How does a binder grip a surface that mixes exposed backbone, small nonpolar patches and charges of both signs? This site on an anti-sigma factor antagonist from Streptomycetaceae poses that problem, with a strand edge lying beside a helix that bears several glutamates.

The target sequence: MAPLAVEVRRTPSNAAVCTLSGDLDIETLEPAREALDHLLAQRPPALVVDLGRVDFCDSSGLNLLLQTRMAAAEADLPFHLAALSGPVRHLLELTGAKAVFTIHDTVDAALPADR

Our starting minibinder, 85 residues long: SITEIDIRGYRVRIEFIYARLDPAVDRYTFKYEVYIRPKGAPEGDYAEVLVIYMHVPPGETEEEVLERVIAVVRRRVREMEAEAQ

The two are predicted to dock like this:
């Protein structure tokens, strides 16, 4: 069973970036949920989830992303996905969920212009 | 515990925060705070601060988890160098 790594950082403009690496599923999602909930509570000017290193994502992982989008929208916080790996892209396309997210090719593209 | 290492042009401090059992799956989540500063910069002048949660299978030692954390930091430092160019 592969580990999940969750990295959290703040950019110079104070946007929050959460990078997920490994498997995002029912057995691994709780550290990601905790990190994302904590970041939402900080009310950053933007929250970006970097998915480029996600090797596997199931319906539980997708639900976490959808719940985070809903919580961000309720708090009037911009929420972005970046750098979809093949498995994540496929899941979003299969489920039709791609249309509800703001998706960028890279984390840098998801961040506001520096200043 | 605190681990300090040099990675490329940066001095890196890795602080262990906790290991917490996730009882639903009988696994641990290790939490670290990582402070990355350019070599020669004073303490507190960080280029980046990372929080890392590492959710690992059973049987991994603290040393093995730290090795995974160092690998994550090494990758991030390479990204930071690319961003600075």
């Amino acid at each position: 069973m592969a580990p999940l790594a969750v990295e959290v950082r703040r950019t110079p403009s104070n946007a929050a970036v959460c990078t997920l690496s490994g498997d995002l599923d029912i057995e691994t999602l709780e550290p990601a949920r905790e990190a994302l909930d904590h970041l939402l509570a900080q009310r950053p000017p933007a929250l970006v989830v970097d998915l480029g290193r996600v090797d596997f994502c199931d319906s539980s992982g997708l639900n976490l992303l959808l719940q985070t989008r809903m919580a961000a929208a309720e708090a009037d916080l911009p929420f972005h996905l970046a750098a979809l790996s093949g498995p994540v892209r496929h899941l979003l396309e299969l489920t039709g969920a791609k249309a509800v997210f703001t998706i960028h090719d890279t984390v840098d593209a998801a961040l506001p212009a520096d200043r | 515990s605190i681990t300090e290492i040099d990675i490329r042009g940066y001095r890196v401090r890795i602080e262990f925060i906790y290991a917490r059992l996730d009882p639903a799956v009988d696994r641990y989540t290790f939490k670290y705070e990582v402070y990355i500063r350019p070599k020669g910069a004073p303490e507190g002048d960080y280029a980046e601060v990372l929080v890392i949660y590492m959710h690992v299978p059973p049987g991994e030692t603290e040393e093995e988890v730290l090795e995974r954390v160092i690998a994550v930091v090494r990758r991030r430092v390479r990204e930071m160098e690319a961003e600075a160019q």

Every structure and binding outcome here is predicted by computation, and none is measured. At the start, the binder's fourth strand pairs with the target's edge, V51, Y53 and H55 making backbone hydrogen bonds to target V8, V6 and L4. Each variant is made from the best design so far and compared with it. Substitutions are always in the binder, and target residues are identified as such.

Problem: Which direction does predicted binding move with R20K and R68L?

Solution: Nowhere; it stays about flat, and neither is kept. On the second strand, lysine preserves the salt bridge to target E34. On the helix, leucine rests against target P3 as arginine did.

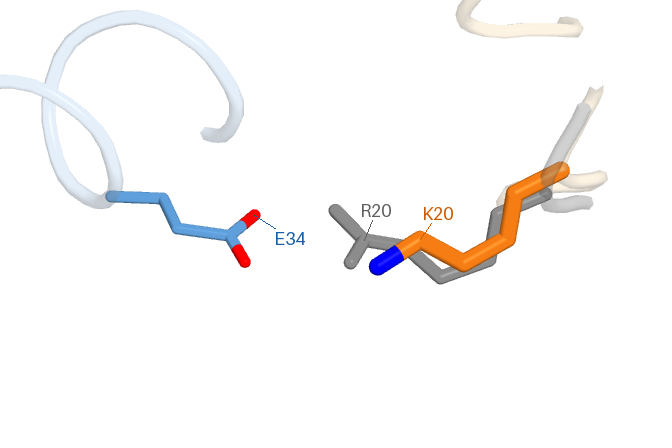
R20K beside target E34, with the old side chain gray, the new one orange and target residues blue. Only one of the repeated predictions is pictured each time, with dashes for its possible hydrogen bonds; only those that persist from model to model count as bonds in the text.

Problem: Do L50K and V51E favour binding or disfavour it?

Solution: They favour it in the prediction, and both carry forward. On the pairing strand, position 50 trades packing against target R9 for a salt bridge to target E7, while E51 keeps the backbone bond to target V8. The new charge pair may help, but we cannot separate the two substitutions.

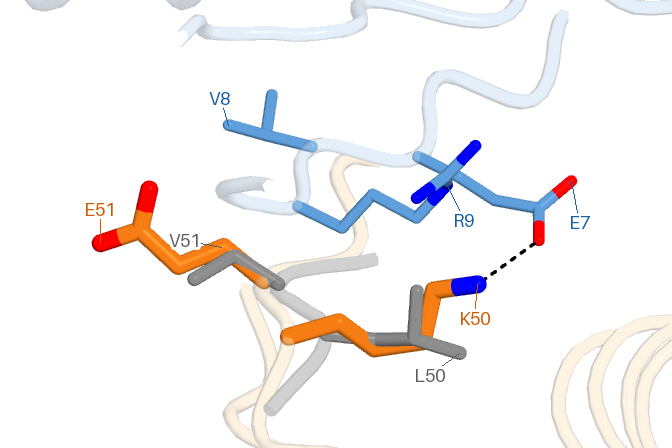
L50K and V51E with target E7, V8 and R9.

Problem: Would P57G and R76E be a gain or a loss for binding?

Solution: A large predicted loss. Glycine gives up the loop proline's contacts with target M1 and P3, and nearby H55 loses its backbone bond to target L4. Perhaps proline's rigidity steadies that end of the strand. On the helix, E76 brings negative charge close to target E7.

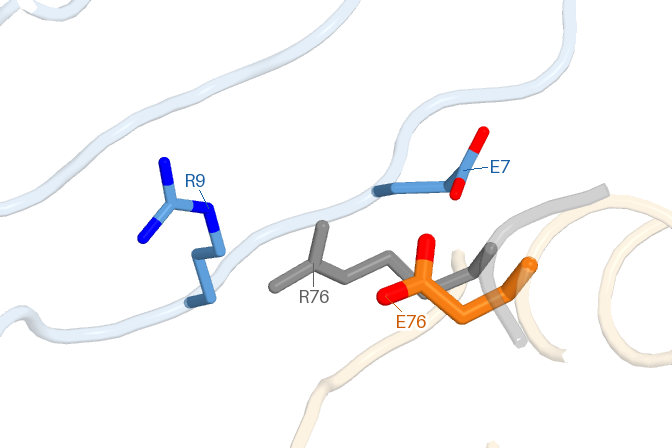
R76E with target E7 and R9.

Problem: Will R27K and R68A let the binder engage the target more strongly?

Solution: No, far less strongly, as modelled. Lysine retains the third strand's salt bridge to target E27, but alanine no longer reaches target P3. Losing that nonpolar contact may contribute, since the earlier leucine preserves it and is tolerated.

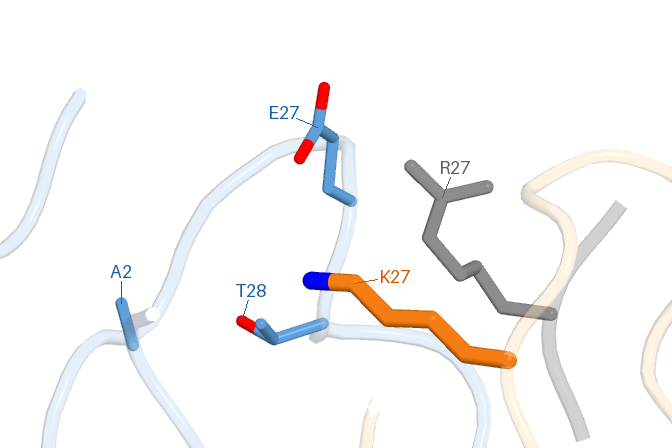
R27K with target A2, E27 and T28.

Problem: Hypothetically, would T29S and H55L make binding worse or better?

Solution: Much worse, by prediction. Serine lacks threonine's methyl group and only grazes target P31. L55 keeps the backbone bond but loses histidine's packing against target P3 and L4, so both positions cover less of the site.

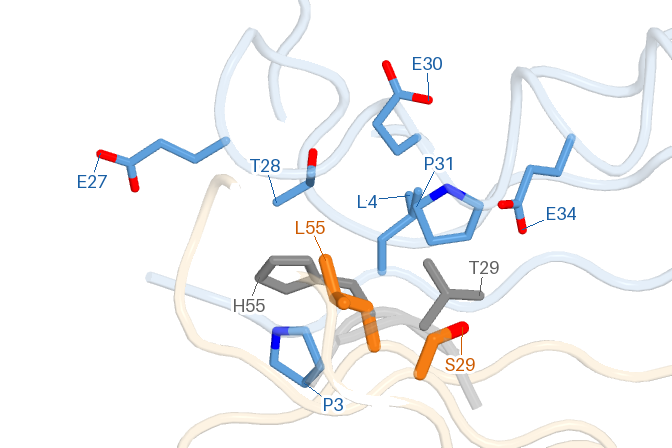
H55L and T29S with target P3, L4, T28, P31 and neighbours.

Problem: Which way does binding move with K50E and R76Q?

Solution: Sharply downward in the prediction. No reliable bound arrangement emerges, so there are no new contacts to read. An acid replacing the lysine paired with target E7 could cause repulsion, though losing R76 may also matter.

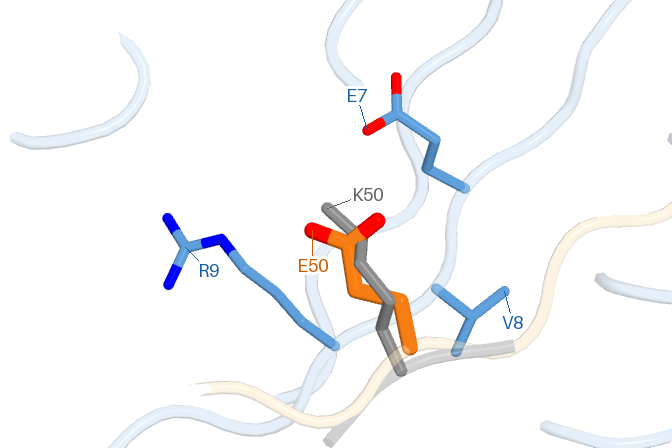
K50E laid onto the earlier design's pose, with target E7, V8 and R9.

Problem: Do R27V and Y53N favour binding or disfavour it?

Solution: They strongly disfavour predicted binding, leaving the binder's placement uncertain. Y53 normally spans target V6, P31, E34 and A35, a reach that small, polar asparagine probably cannot match. Valine also cannot supply the salt bridge to target E27.

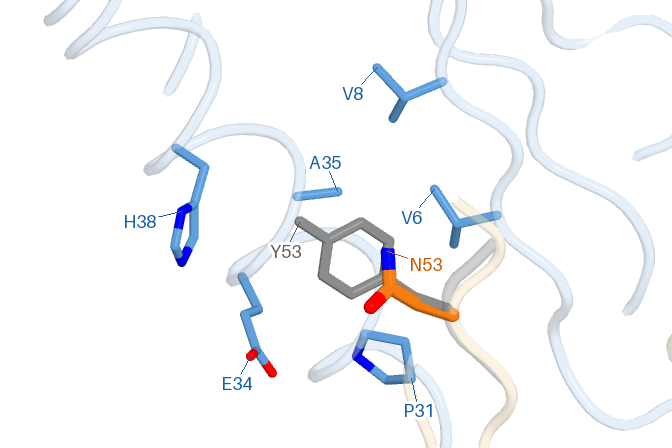
Y53N laid onto the earlier design's pose, with target V6, P31, E34, A35 and neighbours.

Problem: Would E51S and P57D be a gain or a loss?

Solution: A large loss in computed binding. S51 still bonds to the backbone of target V8, but D57 leaves target M1 and scarcely meets target P3. Again H55 loses its bond to target L4 when the proline goes.

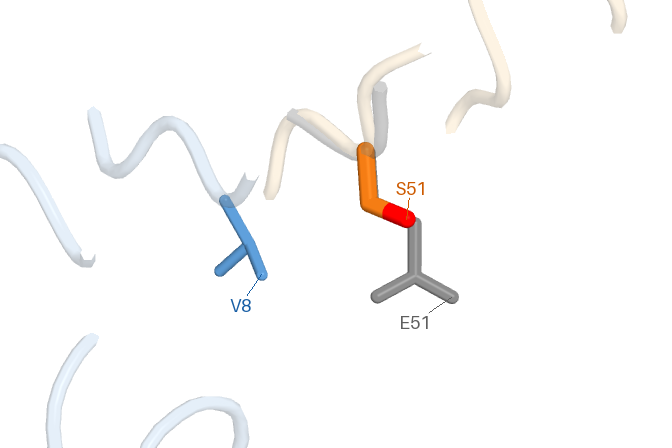
E51S with target V8.

Problem: Will E48D and P57E let the binder hold on more strongly?

Solution: No, the predicted hold is far weaker. The shorter D48, on the fourth strand, loses contact with target R9. E57 touches target P3, yet H55's backbone bond disappears once more, suggesting that proline contributes shape as well as contact.

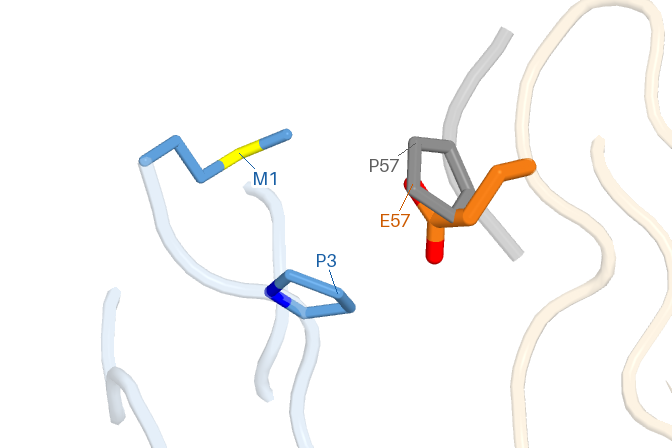
P57E with target M1 and P3.

Problem: Would R27K and K50R make this design worse at binding or better?

Solution: Worse, as computed. The salt bridges to target E27 and E7 both survive, but R50 now lies against the like-charged target R9. That could be costly, although R27K, now seen in two weaker predictions, is also suspect.

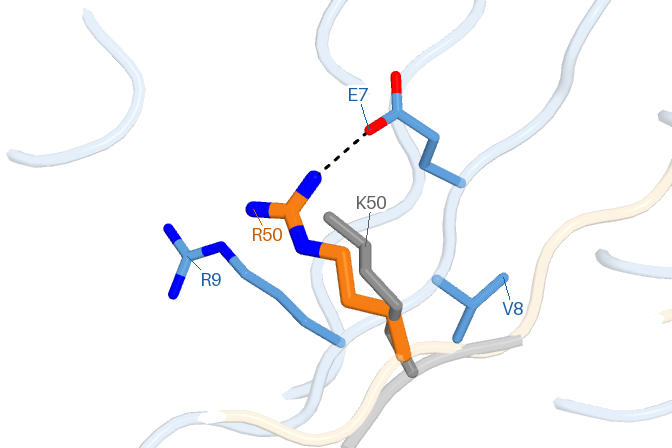
K50R with target E7, V8 and R9.

Problem: Which direction does binding move with K50L and H55D?

Solution: Upward in the prediction, and both join E51 in the best design so far. Leucine gives up the salt bridge and packs against target E7 and R9. D55 retains histidine's contacts and adds a hydrogen bond to the backbone of target L4, while R27 now bonds to the backbone of target E27. Aspartate is a good acceptor for backbone NH groups, a plausible but unisolated source of the gain.

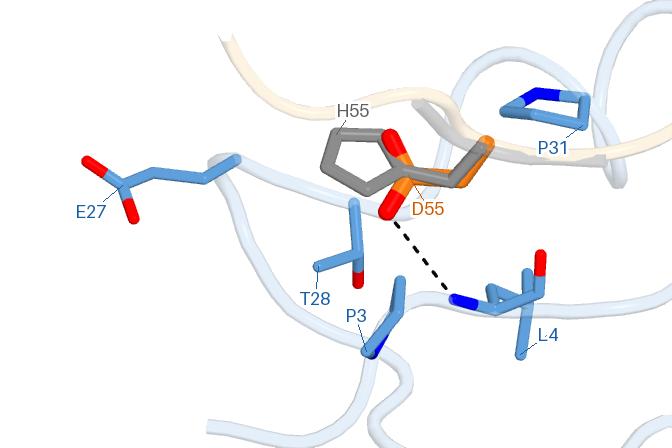
H55D with target P3, L4, E27, T28 and P31.

Problem: Do R20A and D55Y favour binding or disfavour it?

Solution: Neither, it seems from the prediction, so they are not kept. Alanine forfeits the salt bridge to target E34. Tyrosine loses aspartate's extra bond but reaches target M1 and hydrogen-bonds to target E27, so gains and losses may cancel.

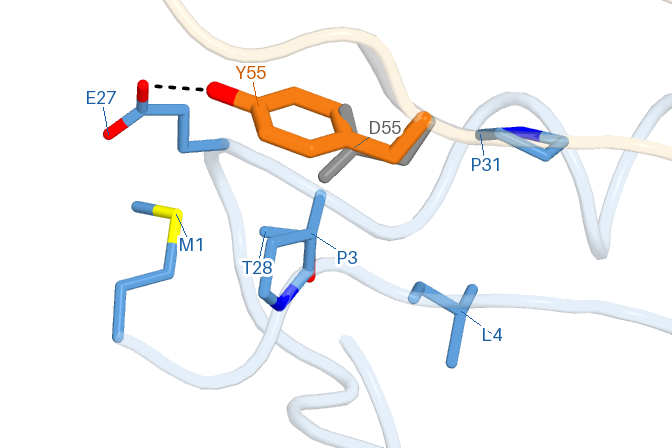
D55Y with target M1, P3, L4, E27, T28 and P31.

Problem: Would R27D and R75L be a gain or a loss for binding?

Solution: A large predicted loss, with no dependable docking position. Aspartate puts an acid where arginine lay against target E27, which suggests repulsion. Leucine replaces a helix arginine that packed against target R53 despite their like charges, and its share is unknown.

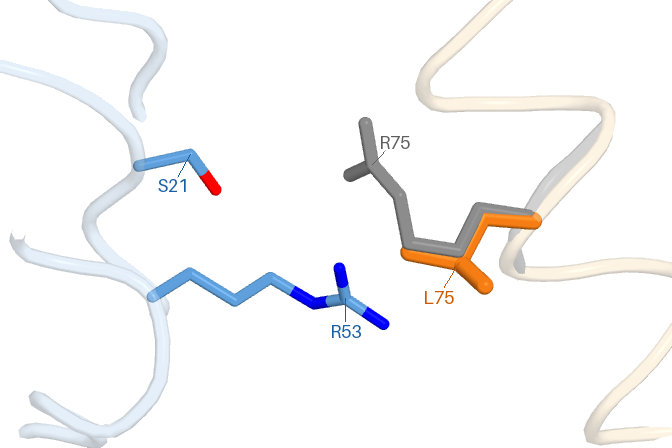
R75L laid onto the earlier design's pose, with target S21 and R53.

Problem: Will K31R and I52V let the binder engage more strongly?

Solution: No, about as strongly in the model, and neither is retained. These conservative strand substitutions sit at the margins, with position 31 just brushing target H38 and position 52 just brushing target V6, both before and after.

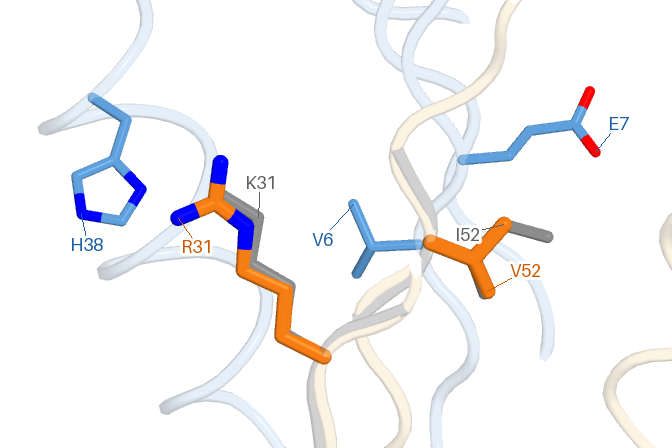
I52V and K31R with target V6, E7 and H38.

Problem: Hypothetically, would R20H and E48T make binding worse or better?

Solution: Neither, by prediction, and the best design so far stands. Histidine replaces the salt bridge to target E34 with a hydrogen bond and packing. T48 lets go of target R9, so that contact appears dispensable, which points toward P57E in the earlier pair with E48D.

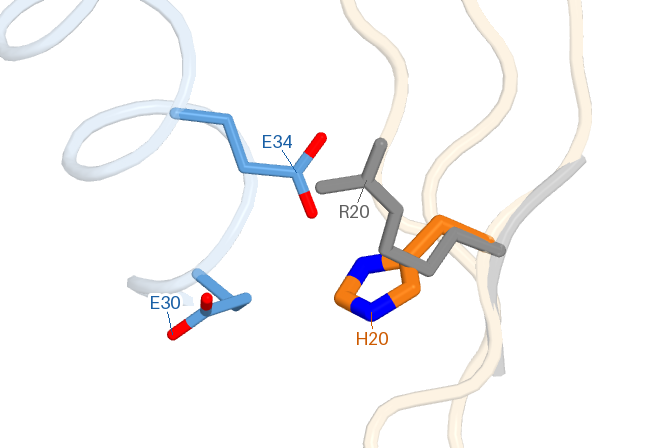
R20H with target E30 and E34.

Problem: Where does binding move with V25N and D55Y?

Solution: Predicted binding stays about level, and neither carries forward. In its loop, N25 loses valine's contact with target E27. Y55 reaches that residue and still covers target P3 and L4, perhaps compensating.

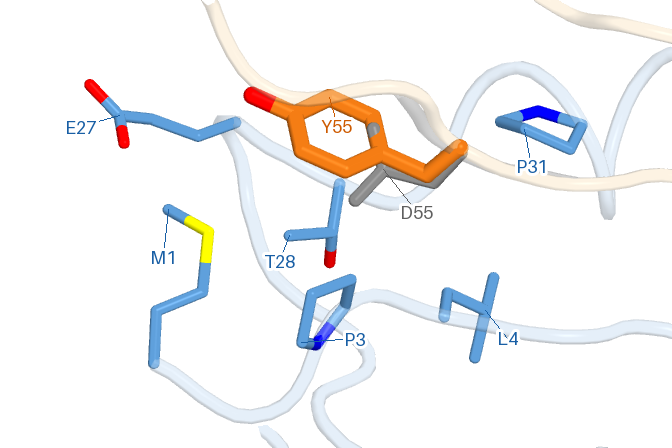
D55Y among target M1, P3, L4, E27, T28 and P31.

Problem: Do E51V and D55Q favour binding or disfavour it?

Solution: They disfavour it, as modelled. Both positions keep their strand-pairing bonds. Glutamine bonds to the backbone of target E27 but, like leucine earlier, stops packing against target P3 and L4. That may explain the decline, though reversing V51E could contribute in ways the contacts do not show.

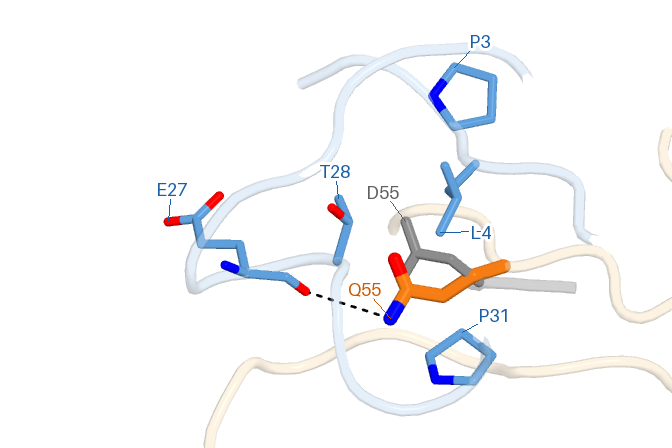
D55Q with target P3, L4, E27, T28 and P31.

Problem: Would D55Y and R76D be a gain or a loss?

Solution: A large predicted loss, and the binder moves to a different surface. Y55 now lies against target L66, G96, A97 and V100, while position 76 leaves target E7 and R9 for target D58 and S59. Because D55Y is tolerated in two other variants, R76D is the likelier cause, possibly through repulsion from target E7 at the original site.

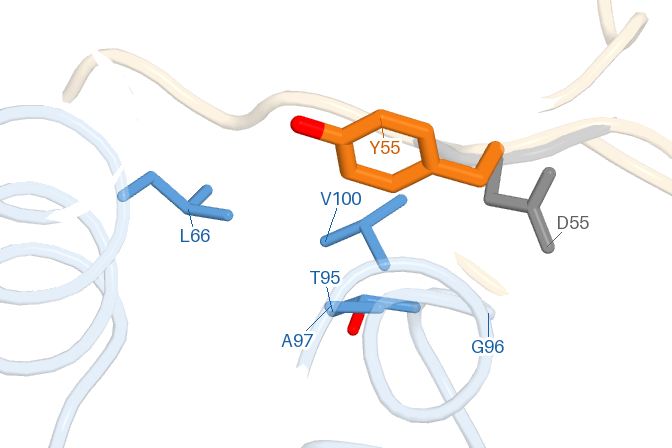
D55Y with the old binder laid onto the new pose, near target L66, T95, G96, A97 and V100.

The overall best design is the one produced by K50L and H55D, and its predicted binding is far better than the start's. Since position 50 returns to leucine, its net substitutions are just V51E and H55D.

Its sequence: SITEIDIRGYRVRIEFIYARLDPAVDRYTFKYEVYIRPKGAPEGDYAEVLEIYMDVPPGETEEEVLERVIAVVRRRVREMEAEAQ

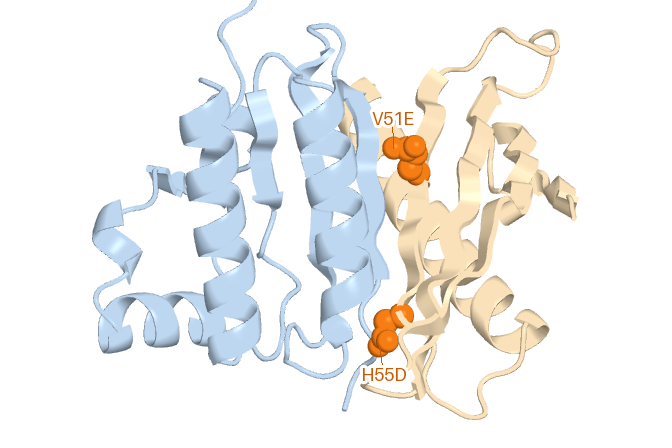
The final complex, target pale blue and binder pale orange, with the V51E and H55D side chains as orange spheres.

What, then, does this target want? The predictions favour a strand that pairs with target V8, V6 and L4 through binder positions 51, 53 and 55. They favour glutamate at 51 and a tyrosine at 53 that bridges the target's strand and helix. Position 55 does best with a side chain covering target P3 and L4 as well as target T28 and P31, as aspartate and tyrosine do.

Around that strand, the predictions favour proline at 57, leucine at 50, threonine at 29, enough side chain at 68 to reach target P3, and arginines at 27 and 76. Positions 20, 25, 31, 48 and 52 tolerate some change. Since the substitutions come in pairs, these assignments remain inferences, but the predictions argue against replacing P57, shrinking Y53, or putting acids at 27, 50 or 76, where they would face the target's glutamates.